The target is a C2 domain-containing protein from Conidiobolus coronatus.

Target sequence: MTKILVDVIAARNLKGEDGLLGKNDPYLQLKVGNMLTGQKHKTKTHKNVGSQVDFGESFEFDVHENDDLKVRLYDDDTIMDDKIGEAKIPLRGLFEHGQLQSWFPLGEGSKCNGEVLLNIHT

Starting minibinder sequence: NKKEKEEEKKAIAFYEAYLKYGKTREALEEFAKQALLNANALPDSSKFYDFYFKLFFEIIQILQ

The two are predicted to dock like this:
């Protein structure tokens, strides 16, 4: 088990249903591990966001090299949150390189619904 | 099988395009984005999952 830090910096090029202001209240959910032993964190919800948002939050995880970091961007709704997009990031590449900073595509199948800037480090 | 051979053809074509066109920062960013999307669309047990993911990390190292 190794501790990592995930800096959730920003998201960009977010596709809302029609891109109108006041329709997206994004937050990012981050998970490591399986359903039984998993670690989960969420950013705060940012209200009334267009195509770009700054998060500026950091989360700590205890991980093994074969774990994946799973991130999902949600639009926070009063009734039910809608998933905007997601990415799965294998951590074994991190352990070979020590640090990873990139705009990660938030996918819906083969479609990209935006990008999130993460810094993932030990 | 035919599905594995089709996926192999896609991976080779992707790598050849990367070698030919991956010369600018913008192109590398697009190849990295598409590589991770391709990896995430595949089962974790696929050897092409590892191929796309390794390529993604190689490109990110170039960009940093």
């Amino acid at each position: 088990m190794t501790k990592i830090l995930v800096d959730v910096i920003a998201a960009r090029n977010l596709k809302g249903e029609d891109g109108l202001l006041g329709k997206n209240d994004p937050y990012l959910q981050l998970k490591v591990g399986n359903m039984l032993t998993g670690q989960k964190h969420k950013t705060k919800t940012h209200k009334n966001v267009g195509s770009q948002v700054d998060f500026g939050e950091s989360f700590e995880f205890d991980v093994h090299e074969n774990d994946d970091l799973k991130v999902r961007l949600y639009d926070d709704d009063t009734i039910m949150d809608d998933k905007i997009g997601e990415a799965k990031i294998p951590l074994r590449g991190l352990f070979e390189h020590g640090q990873l900073q990139s705009w990660f595509p938030l996918g819906e199948g083969s479609k990209c619904n935006g990008e999130v800037l993460l810094n993932i480090h030990t | 099988n035919k599905k594995e051979k089709e996926e192999e053809k896609k991976a080779i074509a992707f790598y050849e395009a990367y070698l030919k066109y991956g010369k600018t920062r913008e192109a590398l960013e697009e190849f990295a984005k598409q590589a991770l999307l391709n990896a995430n669309a595949l089962p974790d047990s696929s050897k092409f999952y590892d191929f796309y993911f390794k390529l993604f990390f190689e490109i990110i190292q170039i960009l940093q």

All structures and outcomes here come from computed predictions of the interface, and no affinity was measured.

## Candidate 1

Asn40Gln, in the binder's second helix, made predicted binding weaker. Asn40 had rested against target Lys88 and hydrogen-bonded to its backbone. Glutamine carries the same amide one carbon farther out, but this candidate could not be placed reliably on the target, leaving the cause unclear. The starting design remained the template.

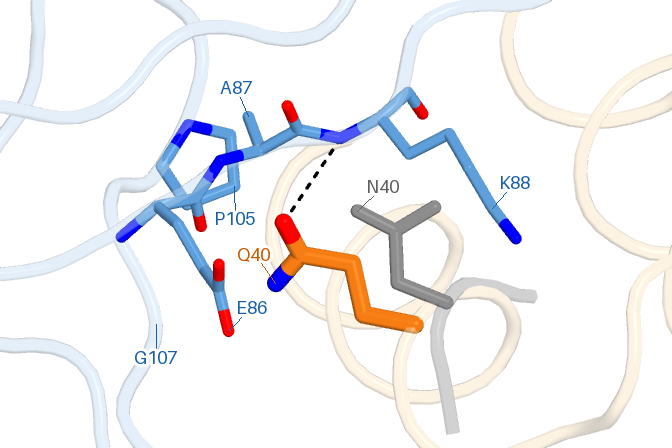
Asn40Gln near target Ala87 and Lys88, with the old side chain in gray, the new one in orange and target residues in blue. Throughout, dashed lines are the polar contacts of just the one model drawn; only those that persist from model to model count as bonds in the text.

## Candidate 2

With Leu36Gln/Phe57Gln, the modelled interface deteriorated. Leu36, in the second helix, had lain against target Phe104 and Pro105, and Phe57, in the third, against target Gly93 and Leu100. No dependable binding arrangement emerged. Polar amides probably suited these nonpolar surfaces poorly, although either substitution could have been responsible.

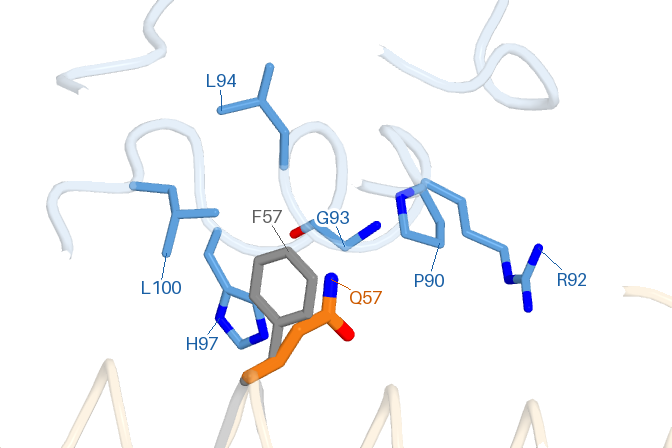
Phe57Gln overlaid on the template's pose, near target Gly93 and Leu100.

## Candidate 3

Leu36Phe was predicted to boost binding greatly. The phenylalanine kept leucine's contacts with target Phe104 and Pro105 and also reached Ala87 and Ile89 on another strand. The larger ring apparently filled this hydrophobic patch more completely, outweighing the loss of a salt bridge between binder Asp50 and target Arg92. This candidate became the template.

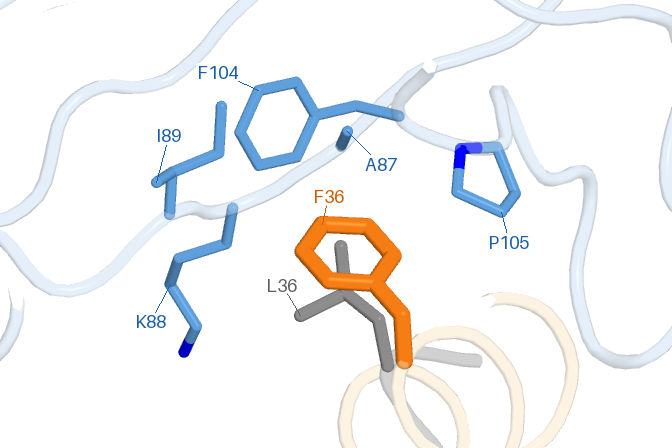
Leu36Phe among target Ala87, Ile89, Phe104 and Pro105.

## Candidate 4

Asn40Gln, now alongside Phe36, left predicted binding essentially unchanged. Glutamine preserved the hydrogen bond to the backbone of target Lys88 and also leaned against that residue, while binder Tyr49 lost its contact there. The template was retained. Comparison with candidate 1 showed that a substitution's effect can depend on the surrounding sequence.

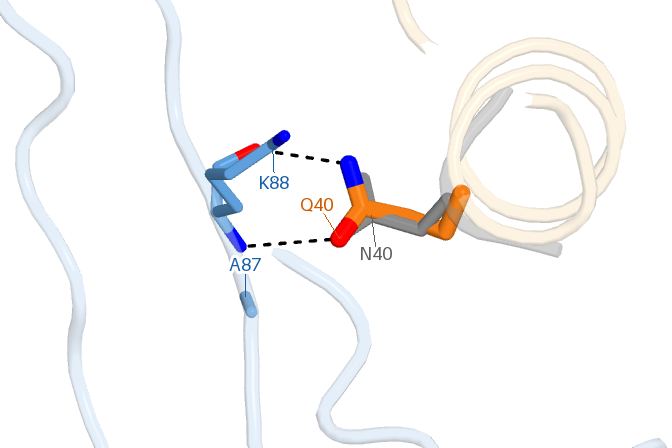
Asn40Gln beside target Ala87 and Lys88.

## Candidate 5

Phe57Ser made the modelled interaction much weaker. The binder's ring had covered target Pro90, Gly93 and Leu100, whereas serine only grazed Gly93 and His97. Binder Phe53 gained a contact with target Ile89, but this evidently could not make up for so much lost nonpolar surface. Phe57 stayed in the template.

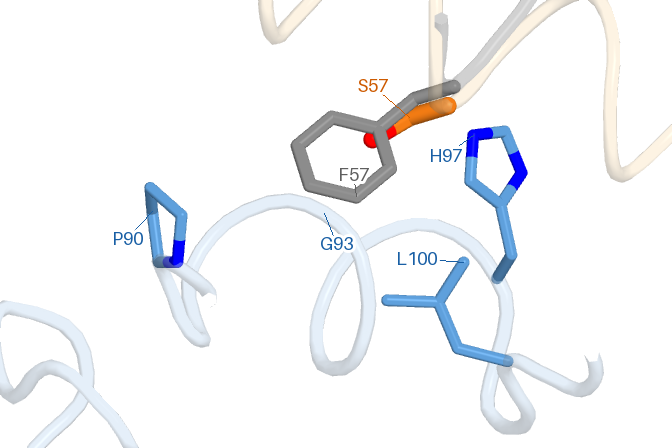
Phe57Ser near target Pro90, Gly93, His97 and Leu100.

## Candidate 6

The modelled interface improved with Ile60Ala/Gln61Arg, near the end of the third helix. Ile60 had pressed against target Ser102, and alanine made only slight contact with Ser102 and Leu100. Arg61 kept glutamine's contact with target His97, extended to Leu100 and hydrogen-bonded to the backbone of Gln99. Binder Asp50 also regained its salt bridge with target Arg92.

Arginine's reach may have helped, as may the room freed by alanine, but neither was tested alone. Both entered the template.

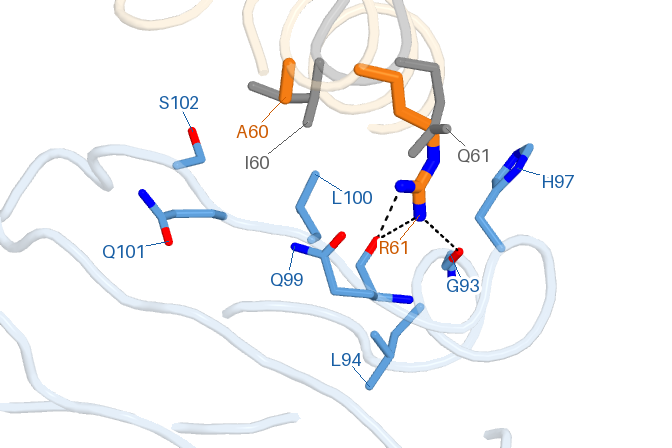
Ile60Ala/Gln61Arg near target His97, Gln99, Leu100 and Ser102.

## Candidate 7

Predicted binding was far weaker for Phe36Ile/Asn40Gln, and the template stood. With no trustworthy pose, neither the ring's hydrophobic contacts nor the hydrogen bond to target Lys88 had a clear replacement. Since Asn40Gln had been neutral in candidate 4, the likelier cause was isoleucine, which is smaller than phenylalanine and branches close to the backbone.

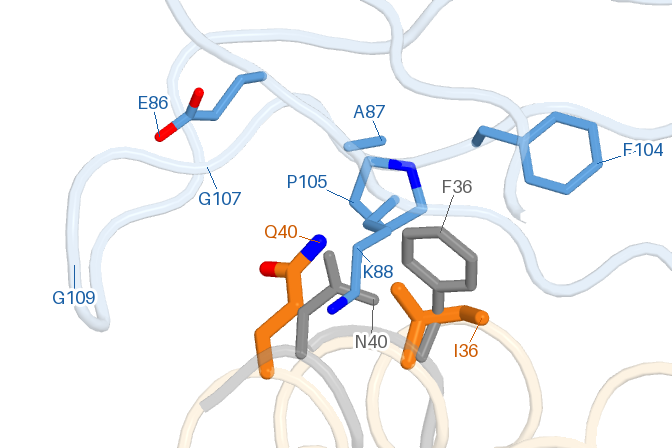
Phe36Ile/Asn40Gln near target Ala87, Lys88, Phe104 and Pro105.

## Candidate 8

Phe56Trp/Gln64Thr was predicted to diminish binding sharply and was not kept. In the third helix, Trp56 retained phenylalanine's contact with target Phe104 and added Leu100, but neighboring binder Phe57 lost touch with target Pro90. At the binder's C-terminus, Gln64 had hydrogen-bonded to target Gln99 and the backbone of Gln101, whereas threonine merely brushed Gln101. Crowding by the larger ring, the missing hydrogen bonds, or both could have been to blame.

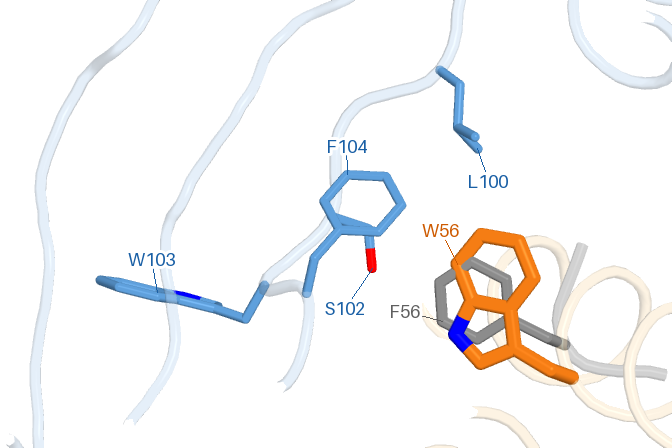
Phe56Trp near target Leu100 and Phe104.

## Candidate 9

The modelled interaction got weaker with Gln64Asn. Asparagine still hydrogen-bonded to the backbone of target Gln101 but lost the bond to Gln99. As the amide group was the same, the shorter reach was the probable cause, and the template kept Gln64.

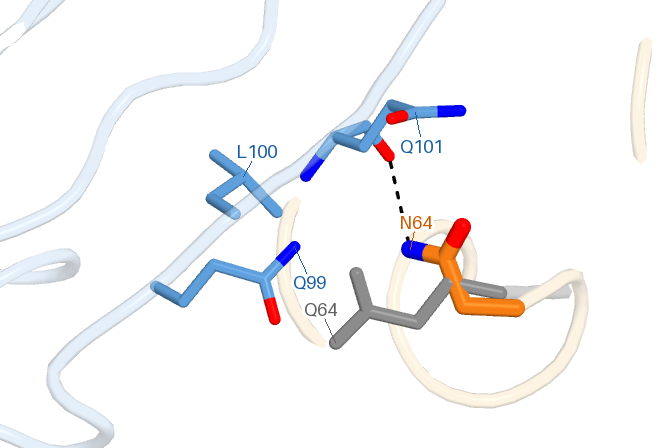
Gln64Asn beside target Gln99, Leu100 and Gln101.

## Candidate 10

Under Phe36Tyr/Asp44Glu, the modelled interface deteriorated markedly. Tyr36 hydrogen-bonded to the backbone of target Lys88 and kept the ring's other contacts, except that with Ile89. In the loop after the second helix, Asp44 had scarcely reached target Lys88; Glu44 formed a salt bridge with it but also approached the like-charged target Asp68. A hydroxyl in the hydrophobic patch or charge repulsion may have outweighed the new bonds. Neither substitution was carried forward.

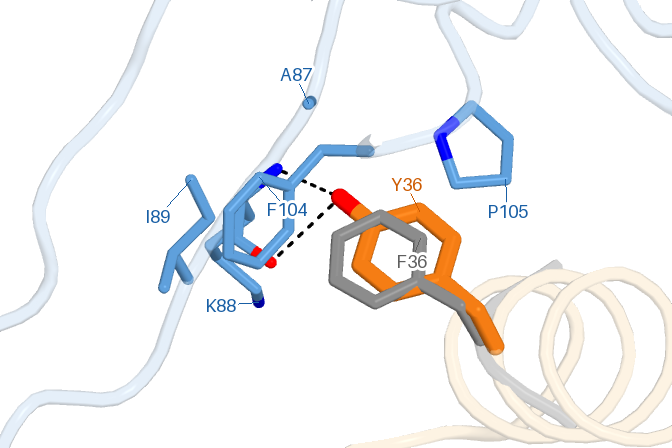
Phe36Tyr among target Ala87, Lys88, Ile89, Phe104 and Pro105.

## Candidate 11

Asn40Arg/Arg61Lys left the modelled interaction about as strong as before, so the template was unchanged. Arg40 gave up target Lys88 for a salt bridge with Glu86, contact with Gly107 and a hydrogen bond to the backbone of Gly109. Lys61 lacked arginine's bond to target Gln99 and only skimmed His97 and Leu100. Binder Tyr49, Phe57 and Gln64 also lost interactions, with target Lys88, Pro90 and Gln99 respectively. Gains and losses may have cancelled.

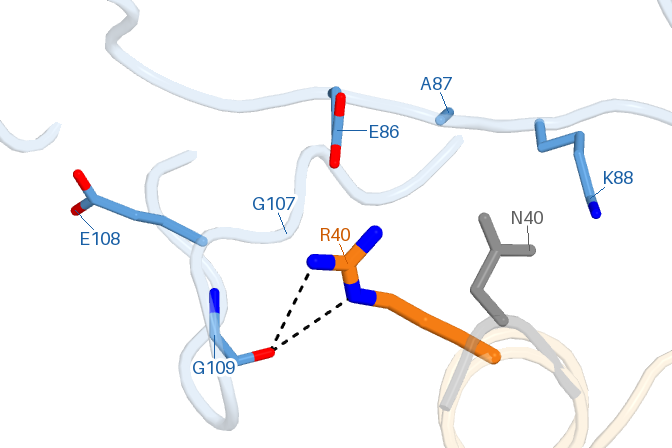
Asn40Arg near target Glu86, Lys88, Gly107 and Gly109.

## Candidate 12

Predicted binding was stronger with Asn40Gln/Phe53Met, which became the template. Gln40 engaged target Lys88 as asparagine had, and Met53, in the third helix, took over phenylalanine's contact with target Pro90. Binder Tyr49 lost its contact with target Lys88. These contacts did not explain the gain. Flexible methionine may have fitted better, given the neutral result of candidate 4, but it was never tested alone.

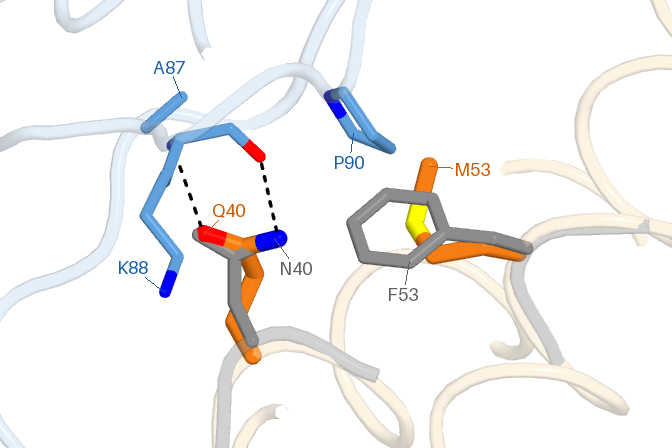
Asn40Gln/Phe53Met beside target Ala87, Lys88 and Pro90.

## Candidate 13

Asp44Glu/Phe57Gln made predicted binding much weaker and was set aside. Glu44 matched aspartate's arrangement in this template, bridging to target Lys88 while lying near Asp68. Phe57 had nestled against target Pro90, Leu94 and Leu100, but glutamine sat only loosely over that area, and binder Gln64 lost contact with target Leu100.

Binder Glu29 gained a salt bridge with target Arg12, and binder Phe56 reached target Ser102, without rescuing the result. As in candidate 5, losing the ring was the likely cost, though Glu44 may have contributed.

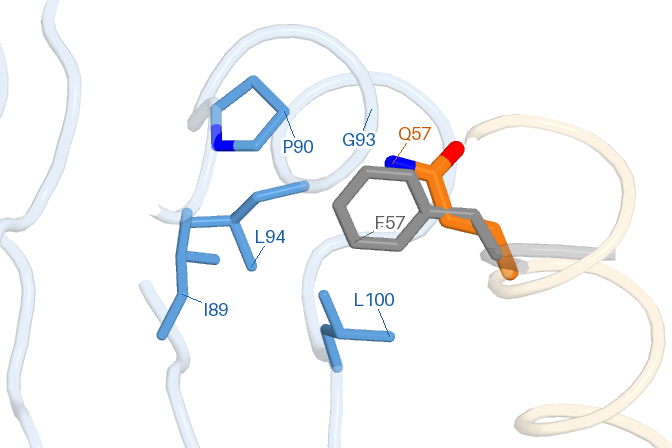
Phe57Gln near target Pro90, Gly93, Leu94 and Leu100.

## Candidate 14

Gln40Met made no appreciable difference to predicted binding, and the template kept glutamine. Methionine exchanged the hydrogen bond and contact at target Lys88 for nonpolar contact with Ala87. That hydrogen bond therefore appeared replaceable.

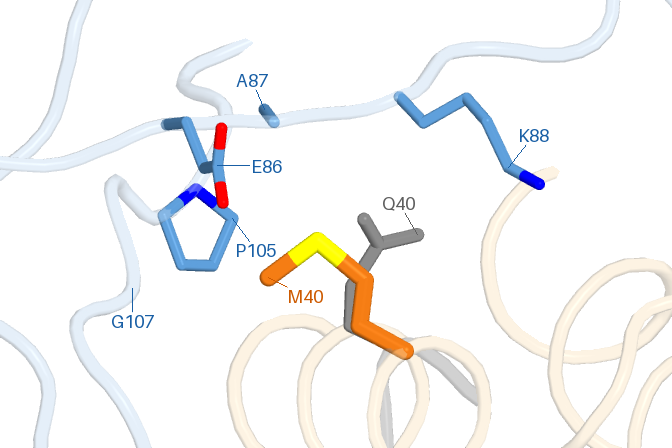
Gln40Met near target Ala87 and Lys88.

## Candidate 15

The modelled interaction got far weaker with Ala60Gln/Arg61Pro, which was not adopted. Gln60 did more than alanine, resting on target Leu100 and hydrogen-bonding to Ser102. However, Pro61 had no lasting contact to replace arginine's with target His97, and binder Gln64 came away from target Leu100. Proline lacks the backbone NH that a helix needs and may have distorted the end of the third helix, although its effect was not isolated.

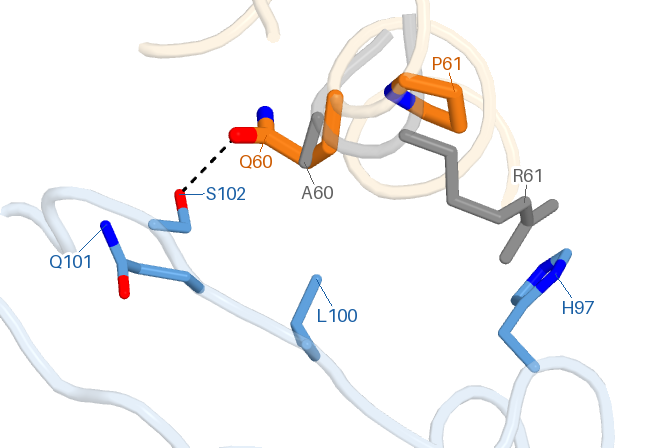
Ala60Gln/Arg61Pro near target His97, Leu100 and Ser102.

## Candidate 16

Asp50Arg/Phe56Leu was predicted to diminish binding substantially, leaving the template in place. Reversing the charge at position 50, in the third helix, removed the salt bridge to Arg92 in a target loop. Leu56 contacted target Leu100 instead of Phe104.

The whole binder shifted: its Lys33 and Leu37 left target Cys112, and its Phe36 left target Ala87. Binder Glu29 now met target Arg12 and Trp103, but Lys33 also approached the like-charged Arg12. Repulsion from target Arg92, the missing ring, or both may have driven the shift.

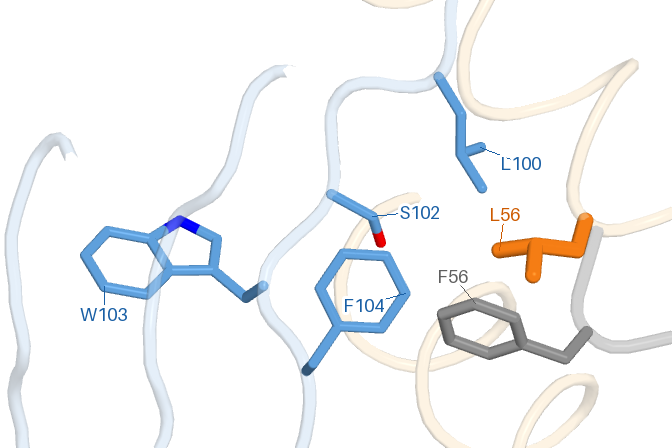
Phe56Leu near target Leu100 and Phe104.

## The resulting design

Candidate 12 was the best overall, carrying Leu36Phe/Asn40Gln/Phe53Met/Ile60Ala/Gln61Arg. Its interface was modelled with confidence, and its predicted binding was far stronger than that of the starting design.

Final sequence: NKKEKEEEKKAIAFYEAYLKYGKTREALEEFAKQAFLNAQALPDSSKFYDFYMKLFFEIARILQ

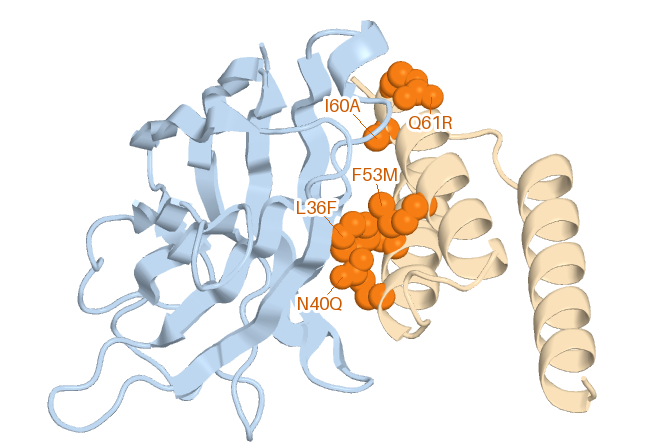
The final complex, with the target in pale blue, the binder in pale orange and side chains that differ from the start as orange spheres.

## What the target wanted

Above all, the predictions favored hydrophobic coverage by phenylalanine at two binder positions: 36, against target Ala87, Ile89, Phe104 and Pro105, and 57, against target Pro90, Leu94 and Leu100. Around them, the best design placed binder Phe56 on target Phe104, Met53 on Pro90, and Lys33 and Leu37 on Pro105 and Cys112.

Near the binder's C-terminus, the models preferred small Ala60 paired with long Arg61, which reached target His97, and glutamine over the shorter asparagine at 64, beside target Gln101. Acidic binder residues at 44 and 50 complemented target Lys88 and Arg92, though their separate value was not established. Position 40 was permissive once Phe36 was present, accepting asparagine, glutamine or methionine.

The predictions argued most directly against a small polar residue at 57 and a shorter amide at 64. With less certainty, because the substitutions came in pairs, they also disfavored other replacements for Phe36, Phe56 or Phe57, glutamate at 44, positive charge at 50 and proline at 61. Extra hydrogen bonds or salt bridges did not rescue candidates that disturbed the hydrophobic contacts at 36 and 57.